Student: The target is a HAD superfamily hydrolase from Sphingobacteriaceae: MKKFDAIIYDLDDTIFPTGTITKEVVKPVLDAIVDYNDGTLTADILQKALADCYKHSLRDVAMLYGFNRKMHEEAVKAFSALKIDYQLQTYPDYPCLKQIPGLRFLVTSGYTGFQQLKIRNLGIDKDFQEILIHDNEKSSFLGKVELFLQIQEKYKLKAGNVMVIGDNPVSEIAAGNQLGMVTVQVLRLGVIKDETAKYHVADFNKLLLNHFTNS
The starting nanobody, numbered sequentially, is: QVQLVESGGGLVQAGGSLRLSCAASGRTSRIKAMGWFRQAPGKEREFVAAIRWSGSSTYYADSVKGRFTISRDNAKNTVYLQMNSLKPEDTAVYYCAAKAFESGRFDAGYFHYWGQGTQVTVSS

The predicted pose of the binder on its target:
Amino acid sequence: MKKFDAIIYDLDDTIFPTGTITKEVVKPVLDAIVDYNDGTLTADILQKALADCYKHSLRDVAMLYGFNRKMHEEAVKAFSALKIDYQLQTYPDYPCLKQIPGLRFLVTSGYTGFQQLKIRNLGIDKDFQEILIHDNEKSSFLGKVELFLQIQEKYKLKAGNVMVIGDNPVSEIAAGNQLGMVTVQVLRLGVIKDETAKYHVADFNKLLLNHFTNS
Amino acid sequence: QVQLVESGGGLVQAGGSLRLSCAASGRTSRIKAMGWFRQAPGKEREFVAAIRWSGSSTYYADSVKGRFTISRDNAKNTVYLQMNSLKPEDTAVYYCAAKAFESGRFDAGYFHYWGQGTQVTVSS
Repeated sequence: MKKFDAIIYDLDDTIFPTGTITKEVVKPVLDAIVDYNDGTLTADILQKALADCYKHSLRDVAMLYGFNRKMHEEAVKAFSALKIDYQLQTYPDYPCLKQIPGLRFLVTSGYTGFQQLKIRNLGIDKDFQEILIHDNEKSSFLGKVELFLQIQEKYKLKAGNVMVIGDNPVSEIAAGNQLGMVTVQVLRLGVIKDETAKYHVADFNKLLLNHFTNS
Repeated sequence: QVQLVESGGGLVQAGGSLRLSCAASGRTSRIKAMGWFRQAPGKEREFVAAIRWSGSSTYYADSVKGRFTISRDNAKNTVYLQMNSLKPEDTAVYYCAAKAFESGRFDAGYFHYWGQGTQVTVSS
């Protein structure tokens, strides 16, 4: 069994099911898009764009559908002011993270204020050595790679002794692979296995058993 | 805009093989992945297979893994689904679909471009 000095976790659909965030929470973002459309999108195209906002980043939707500047700016502003008035829950296996040795890091992409809100609401903010957020509106071709490099340099970590665990093959898995870290895909319900991850686990219980237990 | 045109459907006996093709045209530089869904009568549309446009990663539903192979021809902007060991349960309309965004999700709502579908019928 290889020993790991640090583990980097993703948040969305890794620690907590993003689908439990109700459509009502994001309604102000959709309202801003509608309010500032100003004839830019036809009604049919607008409805498709609004539907995509539940599944894709606002930046990507804005680019695909051709939002005017005000539509995008006001939607980002609304996103930054979102509120959640109920308790989010982690996946039931989250407590397993505390049994795993080594430094724990949380690295997540999204809108900074909203990701911070999720983390505080979940009550997990003190469970990690550091929490780093890649903001969707900040330009960086590196994405999570930049943040993984910061962790690596600050804590003097060899890539081969760092594990990255998440669900997304094109985000944290790709970033970990690019840096030569050990990548693990967590196969939450509905997640399709991606062979580019070095390992695959059904949940954090299996992560613990497969990679950190001597029995 | 991207258009997807399927071909290769038909009637085949159980245990047989069929190869579907899907040609993409239009703004194909927007395509991040292409793949196949199917819908049997009275059932919801389900994911079958996909291939990333950059790199060579392929993805399969459990029900078809080991029997179906997805591949692509970059020069023709075409993907293929080789379907072997066909079962009556594989009878469906098969839809070609393409993603406009990089994502690790393969629910139908993550695909932005759709073909009109081609019928595959597997007789017992």

Tutor: All the structures and outcomes here are computed, and none is measured.

Student: What does F101L+Y110N do in the binder's CDR3? F101 rests against target H56, D60, V61 and L64, and Y110 against target K55 and H56.

Tutor: Predicted affinity decreases, so the start remains the incumbent. The model cannot place this mutant reliably. Losing two aromatic rings probably costs buried surface, though their effects cannot be separated.

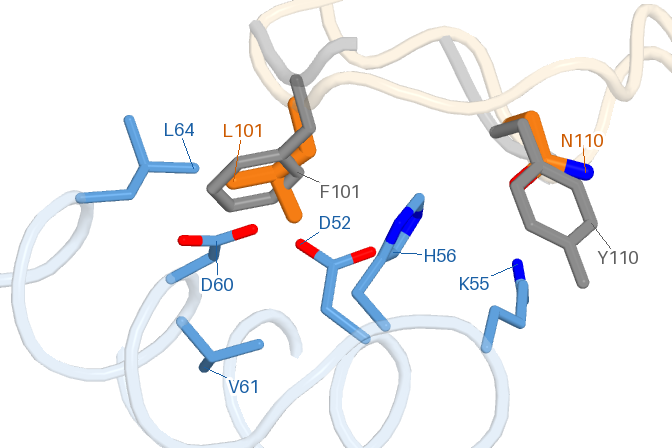
F101L+Y110N near target K55, H56, D60, V61 and L64, with old side chains gray, new ones orange and target residues blue. Throughout, dashed lines are the polar contacts of just the one model drawn; a bond that most other predictions lack is treated as absent in the text.

Student: And H112M? The histidine hydrogen-bonds to target D52 and lies against H56 and L64.

Tutor: It comes out behind in the prediction, with no dependable pose. Methionine's side chain cannot donate a hydrogen bond to the aspartate, which may explain the loss.

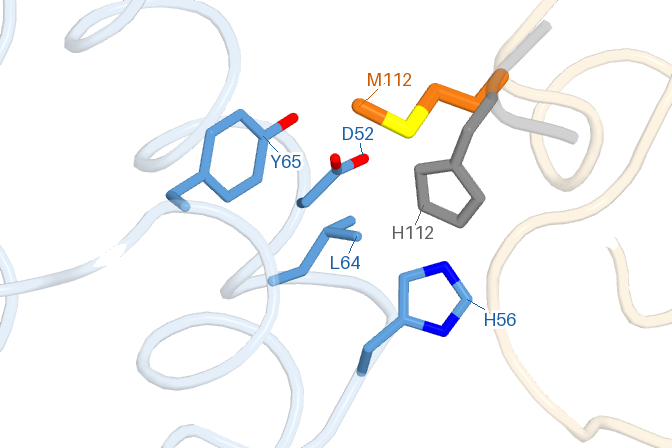
H112M beside target D52, H56, L64 and Y65.

Student: What about Y110R, replacing the ring against target K55 and H56?

Tutor: It is far less likely to bind, by the model, and its placement is uncertain. A positive charge beside K55 is plausibly a poor exchange for aromatic packing.

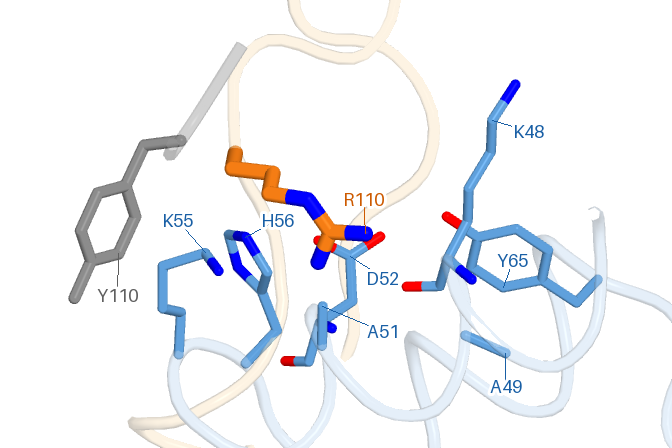
Y110R laid onto the earlier design's pose, near target D52, K55 and H56.

Student: Binder G109 only grazes target D52, K55 and H56. How does G109Q fare?

Tutor: It is inferior by the score. No trustworthy pose emerges, and glycine's faint contacts do not explain why.

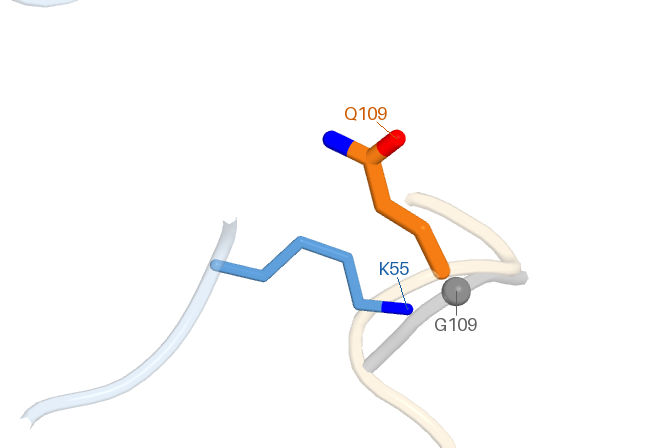
G109Q next to target K55.

Student: F106 sits against I192, in a target loop. What happens with F106I?

Tutor: The substitution is predicted to weaken binding and leaves the pose unresolved. Isoleucine is also hydrophobic, so the difficulty may be its shape in this setting.

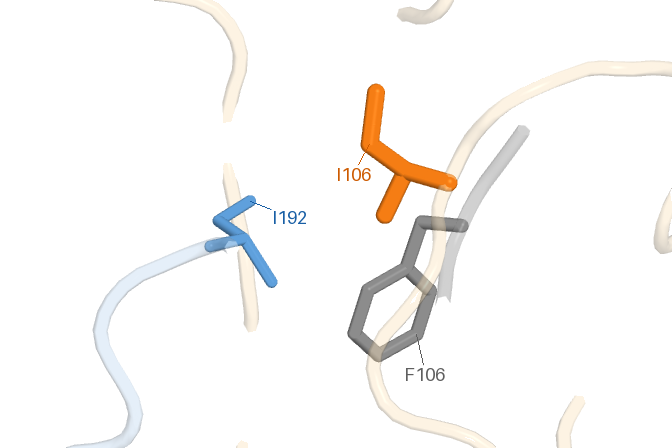
F106I next to target I192.

Student: And G104S? That glycine just brushes target N168, P169 and V170.

Tutor: Predicted affinity increases, and this mutant becomes the incumbent. Serine hydrogen-bonds to target D167, probably anchoring CDR3 with its hydroxyl. Elsewhere, binder F101 gains contact with target D52, binder R105 meets target G190, and the G109 backbone hydrogen-bonds to target K55. Binder H112 loses its packing against target H56 and L64.

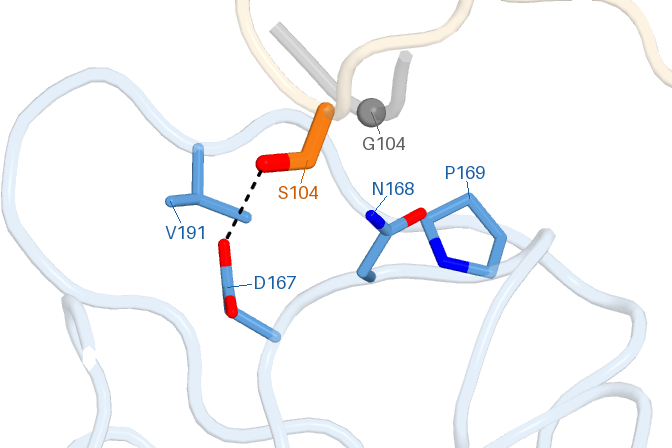
G104S among target D167, N168, P169 and V191.

Student: With S104 in place, what about G109W+H112N? G109 has that backbone bond to target K55, and H112 bonds to target D52.

Tutor: The pair comes out behind the incumbent in the prediction. Both bonds survive, tryptophan packs against K55, and binder R105 gains a hydrogen bond to the target's L189 backbone. These contacts do not account for the decline.

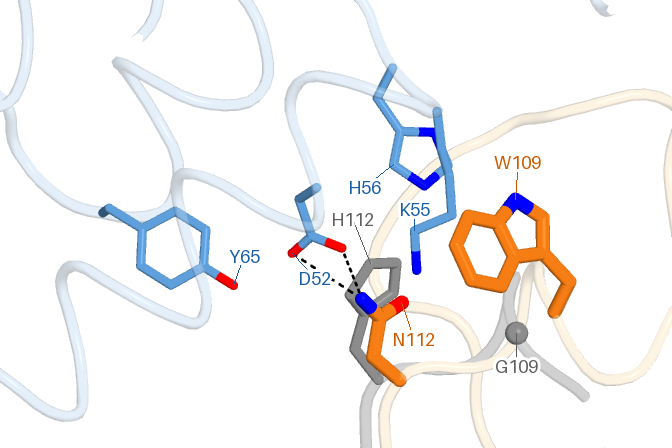
G109W+H112N near target D52, K55, H56 and Y65.

Student: How about F101L+H112R? F101 now covers target D52, H56, D60, V61 and L64, while H112 bonds to D52.

Tutor: Predicted affinity decreases sharply, and the model finds no convincing arrangement. Leucine may cover too little of that patch, or arginine may be too long despite its complementary charge.

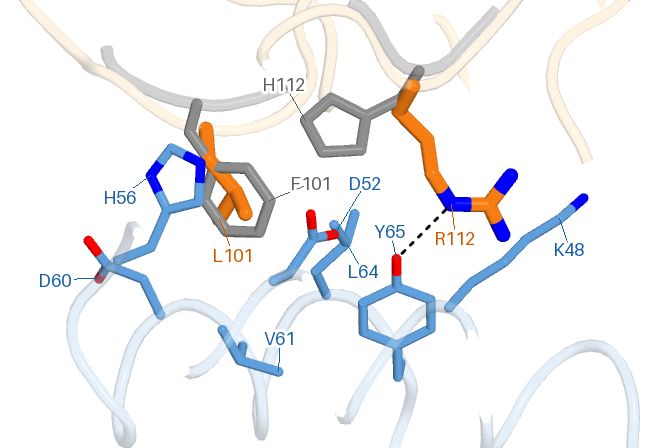
F101L+H112R near target D52, H56, D60, V61 and L64.

Student: What of S104G+Y113V? S104 bonds to target D167, and Y113 has only a glancing contact with target L64.

Tutor: This mutant is far inferior by the score and lacks a reliable pose. Reverting to glycine removes the hydroxyl, which probably hurts, but the valine may contribute too.

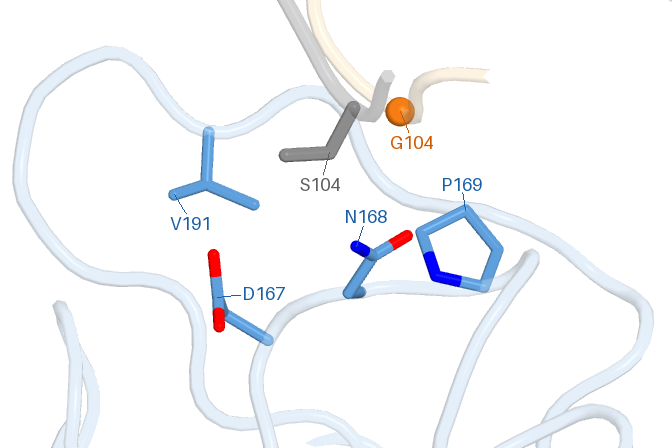
S104G near target D167, N168, P169 and V191.

Student: And R30G+Y110F? R30, in CDR1, hydrogen-bonds to the backbone of target L64, and Y110 lies against target K55 and H56.

Tutor: Predicted affinity is essentially unchanged, so the incumbent stays. Glycine makes no lasting target contact, while phenylalanine keeps both of tyrosine's. Unless the effects cancel, neither the arginine nor the tyrosine hydroxyl seems essential.

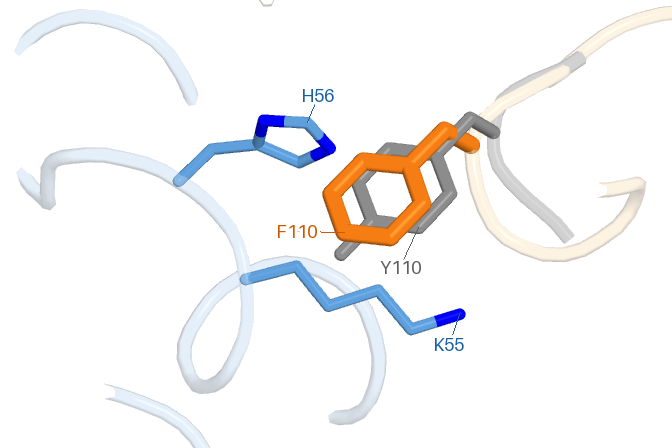
Y110F against target K55 and H56.

Student: What does H112Y+Y113I do? H112 bonds to target D52, and Y113 skims target L64.

Tutor: It falls far behind in the prediction, without a credible pose. Tyrosine may be too large to preserve the bond. However, both mutants that replace Y113 fare very poorly, so that ring might support the binder's own loop.

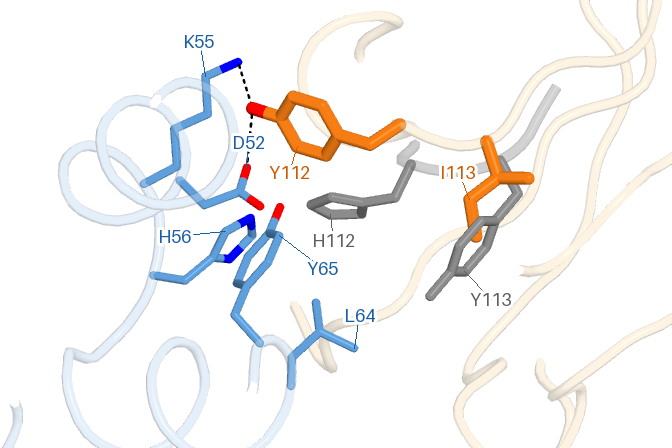
H112Y+Y113I near target D52, K55, H56, L64 and Y65.

Student: How does S104P+F106V compare? These positions supply the bond to target D167 and packing on target I192.

Tutor: It is about level by the score and is not carried forward. Proline loses the D167 bond but packs on target P169, and its backbone hydrogen-bonds with that of I192, possibly compensating. Valine still touches I192, so position 106 can do without a ring, at least alongside this proline.

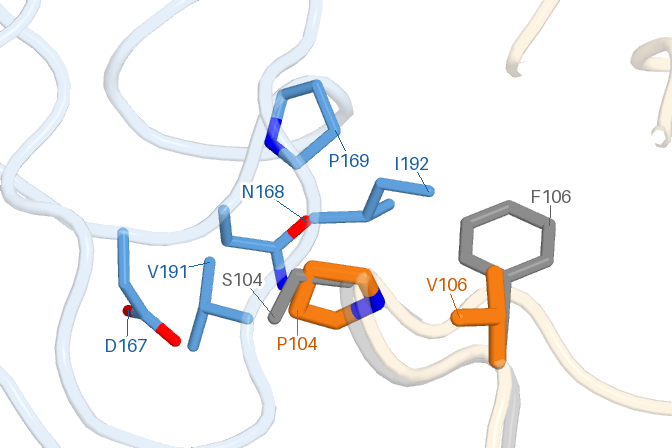
S104P+F106V near target D167, P169, V191 and I192.

Student: What about G109D+H112N, at the backbone bond to target K55 and the bond to target D52?

Tutor: This pair is predicted to strengthen binding and becomes the incumbent. Both bonds persist. It differs from G109W+H112N only at 109, so aspartate suits that position better than tryptophan. Its negative charge may complement K55, although no salt bridge appears. Asparagine's own contribution remains unknown.

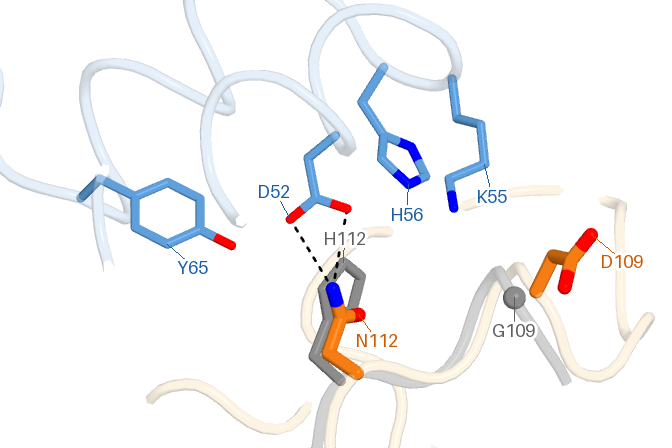
G109D+H112N beside target D52, K55, H56 and Y65.

Student: And R30T? The arginine now packs on target L64 as well as bonding to its backbone.

Tutor: The mutant is more likely to bind, by the model, and takes over as incumbent. Threonine keeps the packing, while binder R27 picks up the bond to the L64 backbone. The shorter side chain may let CDR1 settle more comfortably against this helix.

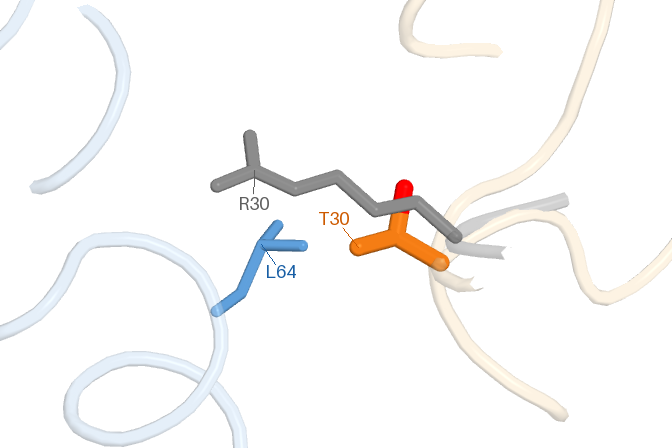
R30T next to target L64.

Student: What happens with R27Y+A100D? R27 holds that backbone bond, and A100 packs against the same target L64.

Tutor: It is predicted to weaken binding greatly, and no reliable pose is found. Tyrosine may not reproduce the arginine's bond, and aspartate puts a charge against a hydrophobic leucine. Either could be responsible.

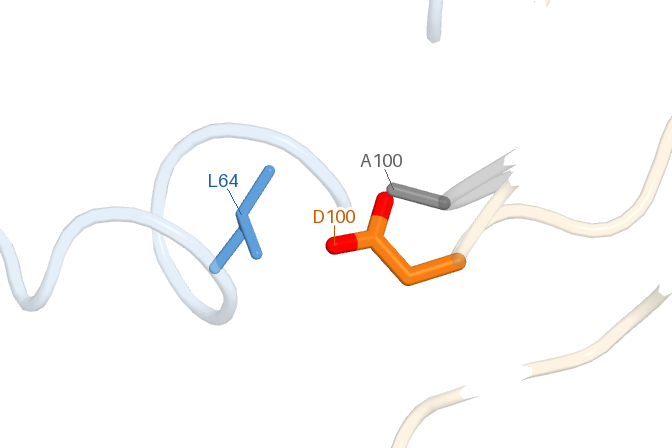
A100D next to target L64.

Student: Which design is best overall?

Tutor: The incumbent, carrying R30T+G104S+G109D+H112N, is far ahead of the start in the prediction and has a confidently modelled interface: QVQLVESGGGLVQAGGSLRLSCAASGRTSTIKAMGWFRQAPGKEREFVAAIRWSGSSTYYADSVKGRFTISRDNAKNTVYLQMNSLKPEDTAVYYCAAKAFESSRFDADYFNYWGQGTQVTVSS

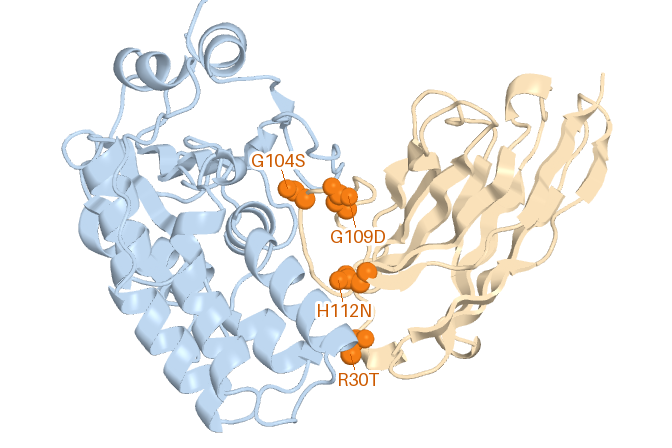
The whole final complex, target pale blue and binder pale orange, with side chains that differ from the start as orange spheres.

Student: So what does this target want from a binder?

Tutor: The predictions favor holding two regions. On the largely helical patch from target D52 to L64, they favor binder F101 spread across the surface, an aromatic ring at 110, a compact hydrogen-bond donor at 112 for target D52, and aspartate at 109 near target K55. Around target L64, they favor small packing residues, A100 and T30, with R27 bonding to its backbone.

On the target's loops, they favor serine at 104 for target D167, with proline plus V106 a comparable alternative. Binder F47, Y59 and F106 pack around target I192. Binder Y59 also hydrogen-bonds to target D194, and binder R52 forms a salt bridge with it, though F47, R52 and Y59 are never varied.

The predictions argue against arginine at 110, methionine at 112, glutamine or tryptophan at 109, and F106I alone. Shrinking F101, enlarging 112, replacing Y113 or R27, and charging 100 also look risky, but that evidence comes only from paired substitutions.